The starting design is a nanobody modelled against GTP cyclohydrolase 1 type 2 from Peptoniphilaceae, with all three CDRs and a little framework touching the target. Any effect on binding described here, however reasonable, is a prediction, and the structures too are computed rather than measured.

Target: MSYLKVEIFVPKKYVVELANDLNEADILKEGCYDYAFSTMEVEGHWRPLEGANPFDGTVGQVQTRPEVKMEFRIKEEEREEVQRIIDRVHPYEVPVVNYIPLA

Starting nanobody: QWQLVESGGGLVQAGGSLRLSCTASGFIFSLLRMGWYRQTAGNEREWVALIRRSGTIYYADSVKGRFTISRDNAKNTVYLQMNSLKPEDTAVYYCTAIDQLGMGGYSEYWGQGTPVTVSS

Computed backbone of the complex, before any changes:
């Protein structure tokens, strides 16, 4: 059975709803515990280049935005369900989510 | 400058139907993620349905099969067709929009709400 580490970069406002929906689907269950996940506060960085959306800031200047990184483990077969839940809750049209194989 | 204007709410008998509309202005509507939330007195807002700009649709389990969300980009309007209404659907319904225009930002917008009362 292959396991994946999931890393979700999400605005802090959505962390609780995302955790609740994941837990309701039994995604965050670890043995005799549920709600098994970790969070870290992070700062996103980007620098708009020529042709970038003007909303993203001034071309040539690095921009930042606070976000939360949510982390937990899943079985590989759970990935599709996890992605559906993220897509429903996450405010971004294309959320930043990493699925990392574990040994 | 932006507006989200809901309409179509009102009083309806159980088993009946209503269609809510939400017209958006001040946006590039085709780029918005649109949705509906509802709120009963004394409770937190509950998600009902959403439609992504891609056209992908999600529903809360409590409304699946009874409610249909759709959008008309030419009219800058999102709809919620509510069929087989139950007294527990009584709430104020809010149109929502999320506008993600770039890499590090989004804006979330809420209408003023339209009340729906379903009588037993």

Numbering runs sequentially along each chain, with no antibody scheme. CDR1 and CDR2 sit against the target's helical D87 and R88 and the following loop, H90 to E93. CDR3 spreads from that loop to the target's K13 and Y14, the strand residues W46 and R65, and the loop carrying F55. Each candidate is compared with the reference, the best design up to that point.

## Candidate 1: G104Y

With G104Y in CDR3, predicted binding is much stronger, and this becomes the reference. Glycine offers only a backbone hydrogen bond to target R65. Tyrosine lies against the target's F9, G44, W46, R65, E67 and V96, a mostly strand-built surface. Covering it with a ring probably accounts for the gain, though CDR2 also picks up backbone hydrogen bonds to target E93.

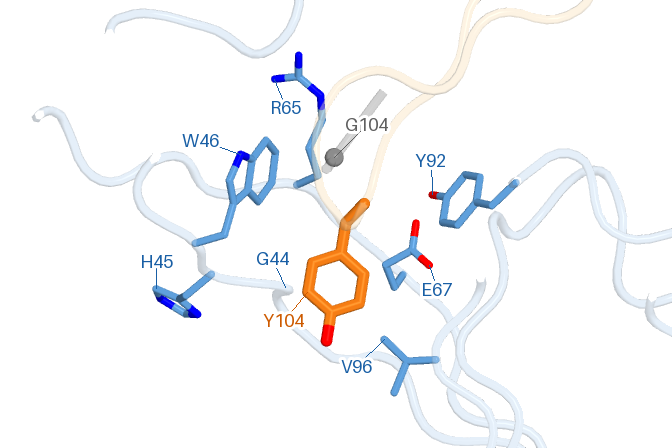
G104Y near target W46, R65, E67 and V96, with the old side chain gray, the new one orange and target residues blue. Dashes in these pictures mark polar contacts in a single prediction; some don't hold up in repeat predictions, and the text doesn't count them.

## Candidate 2: Y106I

Y106I lowers predicted affinity. This CDR3 tyrosine spans the target's P11, Y14, P91 and Y92, and isoleucine keeps all but P11. Prolines and tyrosines pair well with a flat ring, and a shorter, branched side chain seems to cover them less fully.

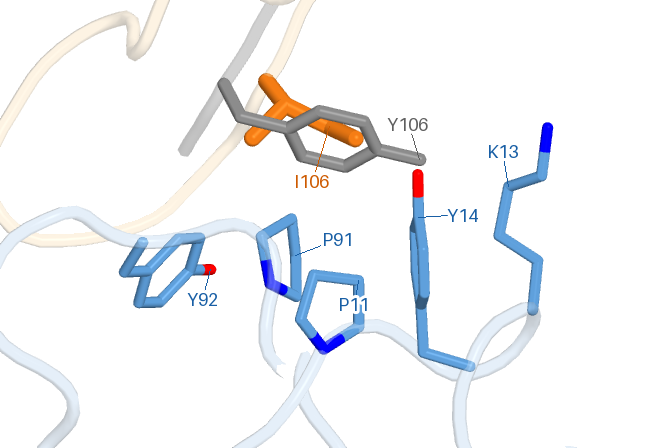
Y106I among target P11, Y14, P91 and Y92.

## Candidate 3: Q100F+Y104D

Q100F+Y104D is far inferior by the score. The model cannot place this variant reliably, so its new contacts are unknown. Phenylalanine cannot reproduce the glutamine's hydrogen bonds to the backbone of target E93 and V94, while aspartate would replace a ring with a negative charge near target E67. Either swap could be responsible.

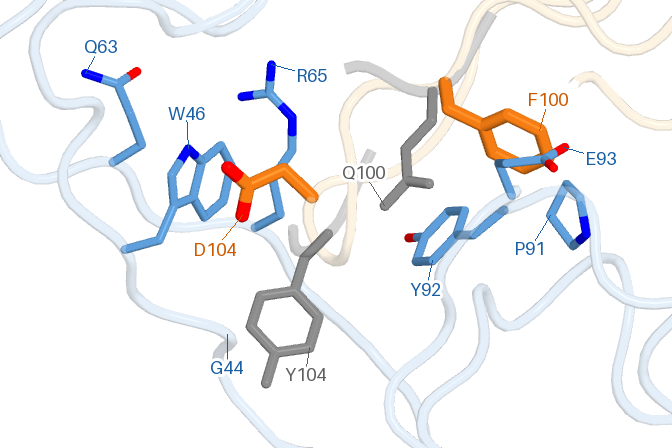
Q100F+Y104D laid onto the reference pose, near target W46, R65, Y92 and E93.

## Candidate 4: Y104R

Computed binding goes down sharply with Y104R. Arginine forms a salt bridge with target E67 and touches W46 and Y92, but gives up the tyrosine's contacts with target F9, G44 and V96. CDR2 also loses contacts with target E93. Charge pairing is apparently a poor substitute for broad aromatic coverage here.

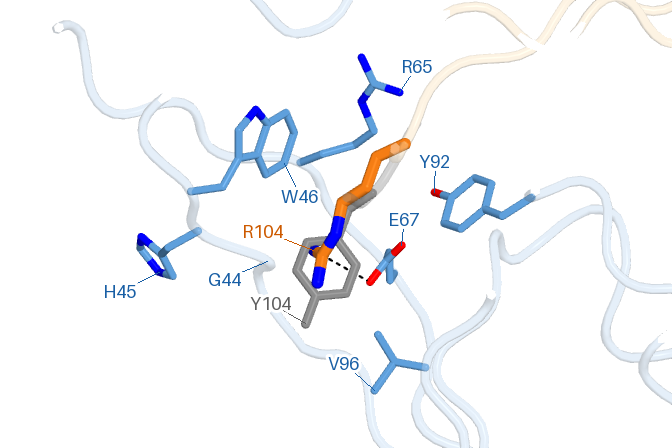
Y104R beside target W46, R65, E67 and Y92.

## Candidate 5: L101P

L101P, in CDR3, is predicted to impair binding. Both residues touch target F55, and proline adds a backbone hydrogen bond to target N53, so the local contacts do not explain the drop. Proline may constrain the loop unfavorably, as binder Q100 loses its bond to target V94 and binder Y104 its contact with V96.

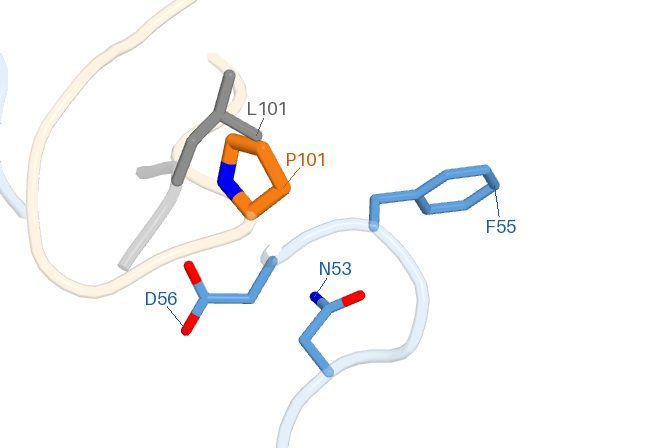
L101P next to target N53, F55 and D56.

## Candidate 6: E108I

Predicted affinity is much lower for E108I. In the reference, this CDR3 glutamate forms a salt bridge with target K13 and a hydrogen bond with Y14. Isoleucine can make neither, which is the likely cause, although there is no dependable pose to inspect.

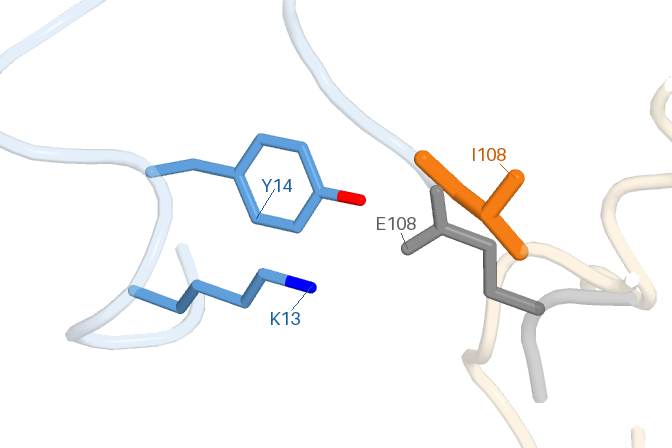
E108I superimposed on the reference pose, beside target K13 and Y14.

## Candidate 7: L31T+R52K

L31T+R52K leaves computed binding about level, and the reference stays. In CDR1, threonine drops the leucine's contact with target N53. In CDR2, lysine keeps the arginine's hydrogen bonds to the backbone of target D87 and E93, loses the one to Y92 and adds a salt bridge with D87. The swaps may each be harmless, or they may cancel. The CDR3 contacts with target V94 and V96 vanish here too, so their loss alone is a weak explanation for drops elsewhere.

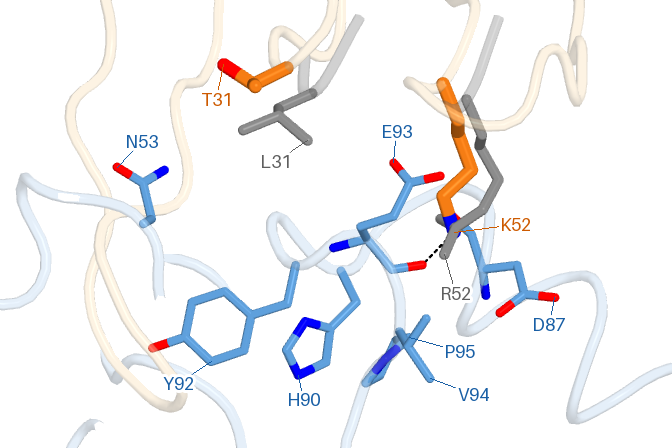
L31T+R52K with target N53, D87, Y92 and E93.

## Candidate 8: Q100R

Q100R makes predicted binding far weaker. The glutamine rests on target Y92 and hydrogen bonds to the backbone of E93 and V94. The variant has no trustworthy placement, but a longer, charged side chain plausibly fails to fit where the neutral amide does.

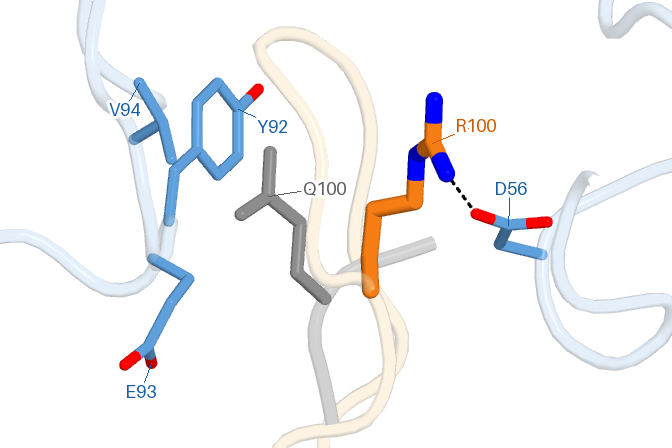
Q100R near target D56, Y92, E93 and V94.

## Candidate 9: R53H+Y58Q

The CDR2 pair R53H+Y58Q is predicted to impair binding severely. Histidine preserves the arginine's contacts with target E93. At binder position 58, tyrosine lies along the target helix at R84, D87 and R88 and hydrogen bonds to D87, whereas glutamine leans only on R88 and bonds to the R84 backbone. Binder K64 also ends up near the like-charged target R84. The contacts point toward lost helix coverage, but the two swaps are not separated.

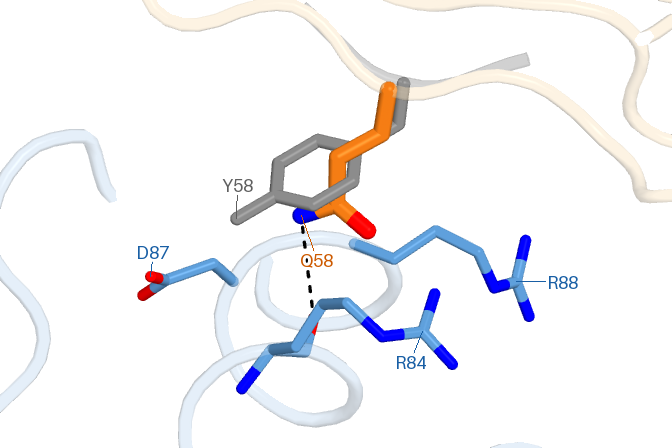
Y58Q against target R84, D87 and R88.

## Candidate 10: Y58V

Y58V alone sends computed binding well down. Valine still touches target R88 but no longer reaches R84 or D87. A change at this binder position is therefore enough for a large predicted loss, probably because a small side chain cannot span the helix face as a ring does.

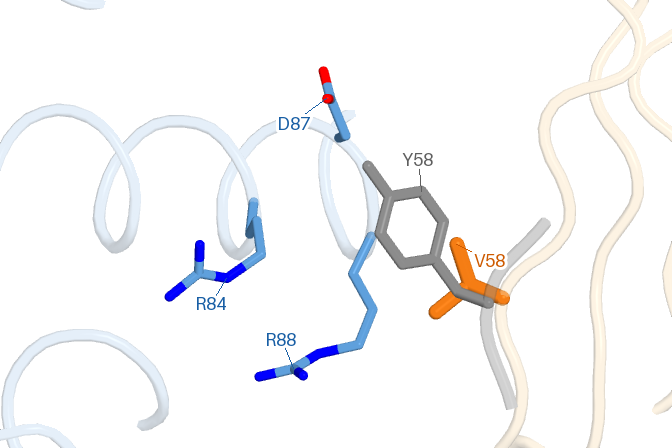
Y58V beside target R84, D87 and R88.

## Candidate 11: R33S+Y104W

For R33S+Y104W, predicted affinity is far lower. Tryptophan retains the tyrosine's contacts and adds target H45, including a hydrogen bond to its backbone. Serine, in CDR1, loses the arginine's bonds to the backbone of target R88 and H90 and only grazes E93, while several CDR2 contacts rearrange. Losing the arginine looks the likelier cause, but tryptophan is not tested alone.

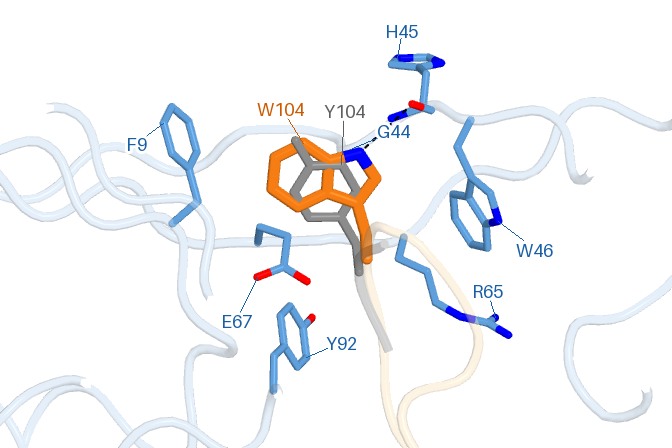
Y104W among target F9, H45, W46, R65 and E67.

## Candidate 12: M103P

M103P is predicted to improve binding and joins G104Y in the reference. Proline sits against target W46, as methionine does. Around it, binder L101 gains a backbone hydrogen bond to W46 and binder R33 meets target P91, while binder Y104 slips off target R65. Proline may hold this part of CDR3 in a shape that suits the surface.

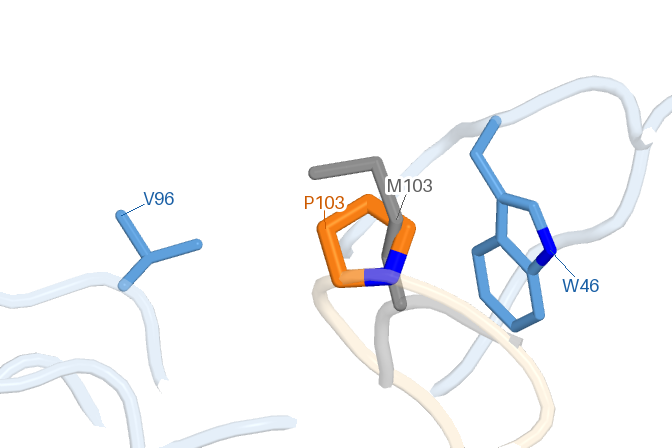
M103P with target W46 and V96.

## Candidate 13: Y58F+Y109W

Y58F+Y109W is superior by the score, and both swaps carry forward. Phenylalanine keeps the contacts that tyrosine makes with target D87 and R88 in the current reference, suggesting the hydroxyl is dispensable. In CDR3, tryptophan meets target F55 as its predecessor does, and binder L101 gains contact with that ring too. Better burial of F55 could be the reason, though neither swap can be credited alone.

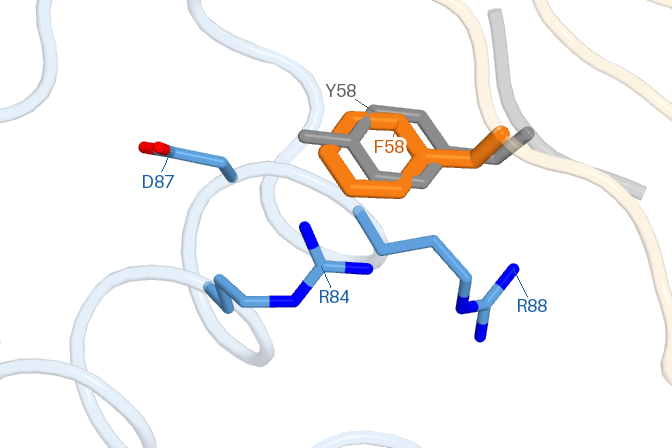
Y58F alongside target R84, D87 and R88.

## Candidate 14: S54Y

Predicted binding is weaker with S54Y. This CDR2 serine hydrogen bonds to target E93 through both backbone and side chain, while tyrosine hardly reaches it. Binder R52 gains a salt bridge to E93, evidently without making up the difference. A small polar residue seems to suit this spot better than a ring.

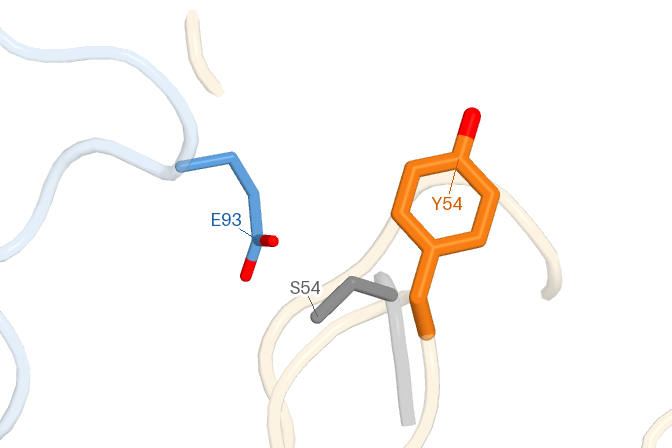
S54Y next to target E93.

## Candidate 15: R33K+Y104A

R33K+Y104A brings computed binding down steeply. Lysine retains the arginine's bonds to the backbone of target R88 and H90 but loses P91. Alanine still touches target W46 and E67 while leaving F9, G44 and V96 uncovered. That echoes Y104R and suggests the missing ring matters, though the lysine may contribute.

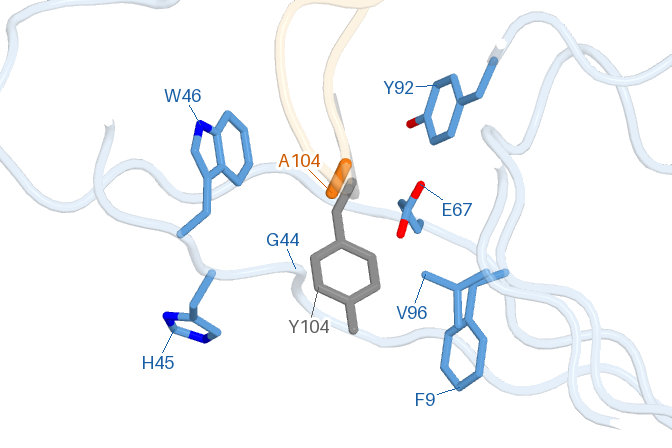
Y104A amid target F9, G44, W46, E67 and V96.

## Candidate 16: L101P+W109V

By the score, L101P+W109V is greatly inferior. In this reference, leucine lies along target P54, F55 and D56 and makes a backbone hydrogen bond to W46, whereas proline touches only target N53. Valine has no lasting contact where tryptophan meets F55. Both swaps thus withdraw from the same target ring, a plausible reason for a larger drop than L101P alone produces in the earlier reference.

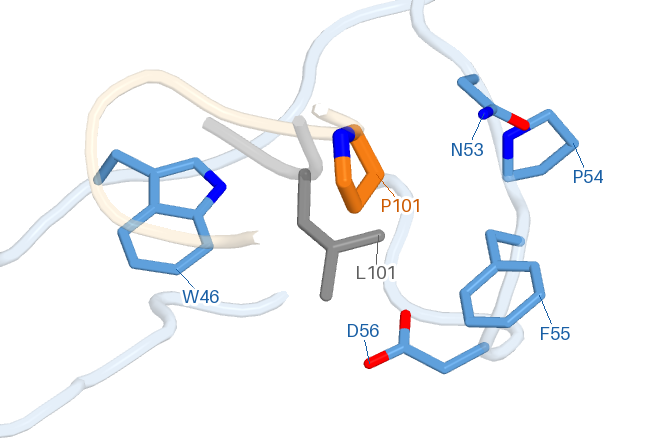
L101P near target W46, N53, P54, F55 and D56.

## Candidate 17: Q100S

Q100S gives lower predicted affinity. Serine keeps the hydrogen bond to the backbone of target E93 but loses the bond to V94 and the contact with Y92. It appears to have suitable polarity without the glutamine's reach.

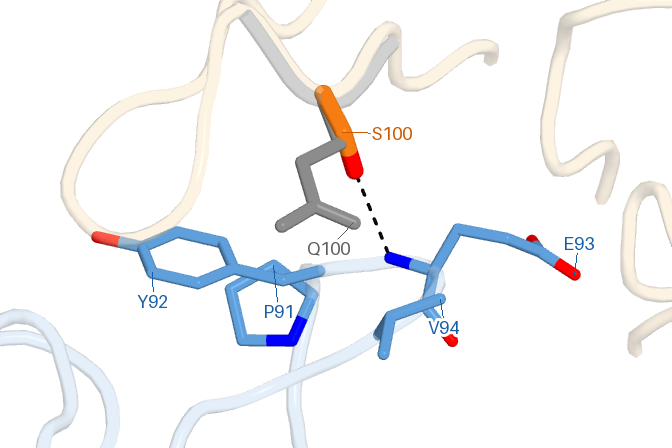
Q100S beside target P91, Y92, E93 and V94.

## The resulting design

The best design is candidate 13, which differs from the start by Y58F+M103P+G104Y+Y109W. Its predicted binding is far stronger than that of the start, and its interface is modelled with confidence.

Final nanobody: QWQLVESGGGLVQAGGSLRLSCTASGFIFSLLRMGWYRQTAGNEREWVALIRRSGTIFYADSVKGRFTISRDNAKNTVYLQMNSLKPEDTAVYYCTAIDQLGPYGYSEWWGQGTPVTVSS

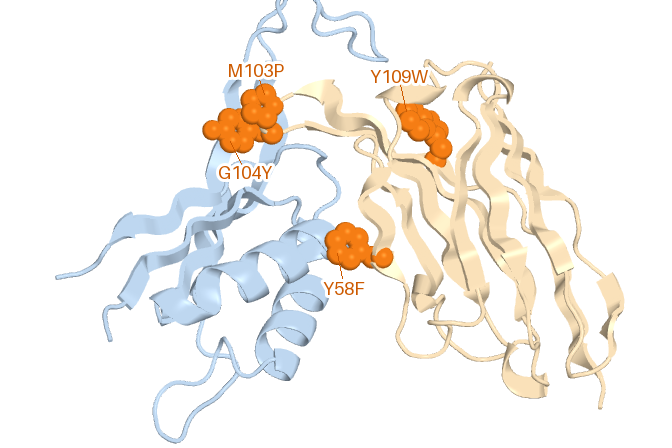
The whole final complex, with the target pale blue, the binder pale orange and the side chains of Y58F+M103P+G104Y+Y109W as orange spheres.

## What the target wants

The predictions favor aromatic rings on the target's broad patches. The clearest case is binder Y104 over target F9, G44, W46 and V96. Likewise, binder position 58 wants a ring along the helix at D87 and R88, and Y106 suits the target's cluster of prolines and tyrosines. Binder L101 and W109 provide nonpolar cover for target F55, and proline is favored at binder position 103, against target W46.

They also favor polar side chains of matching reach. Binder Q100 bonds to the target backbone at E93 and V94, binder E108 pairs with target K13 and Y14, and the small binder S54 bonds to target E93. Long, basic residues at binder positions 33 and 52 reach the target backbone between D87 and E93, although the evidence there comes only from paired swaps.

On the binder, the predictions argue against trading the rings at 58, 104 or 106 for small, branched or charged residues, removing the acid at 108, putting a bulky ring at 54, or replacing Q100 with a longer or shorter side chain. Proline needs judging site by site, since it is predicted to improve binding at 103 and impair it at 101.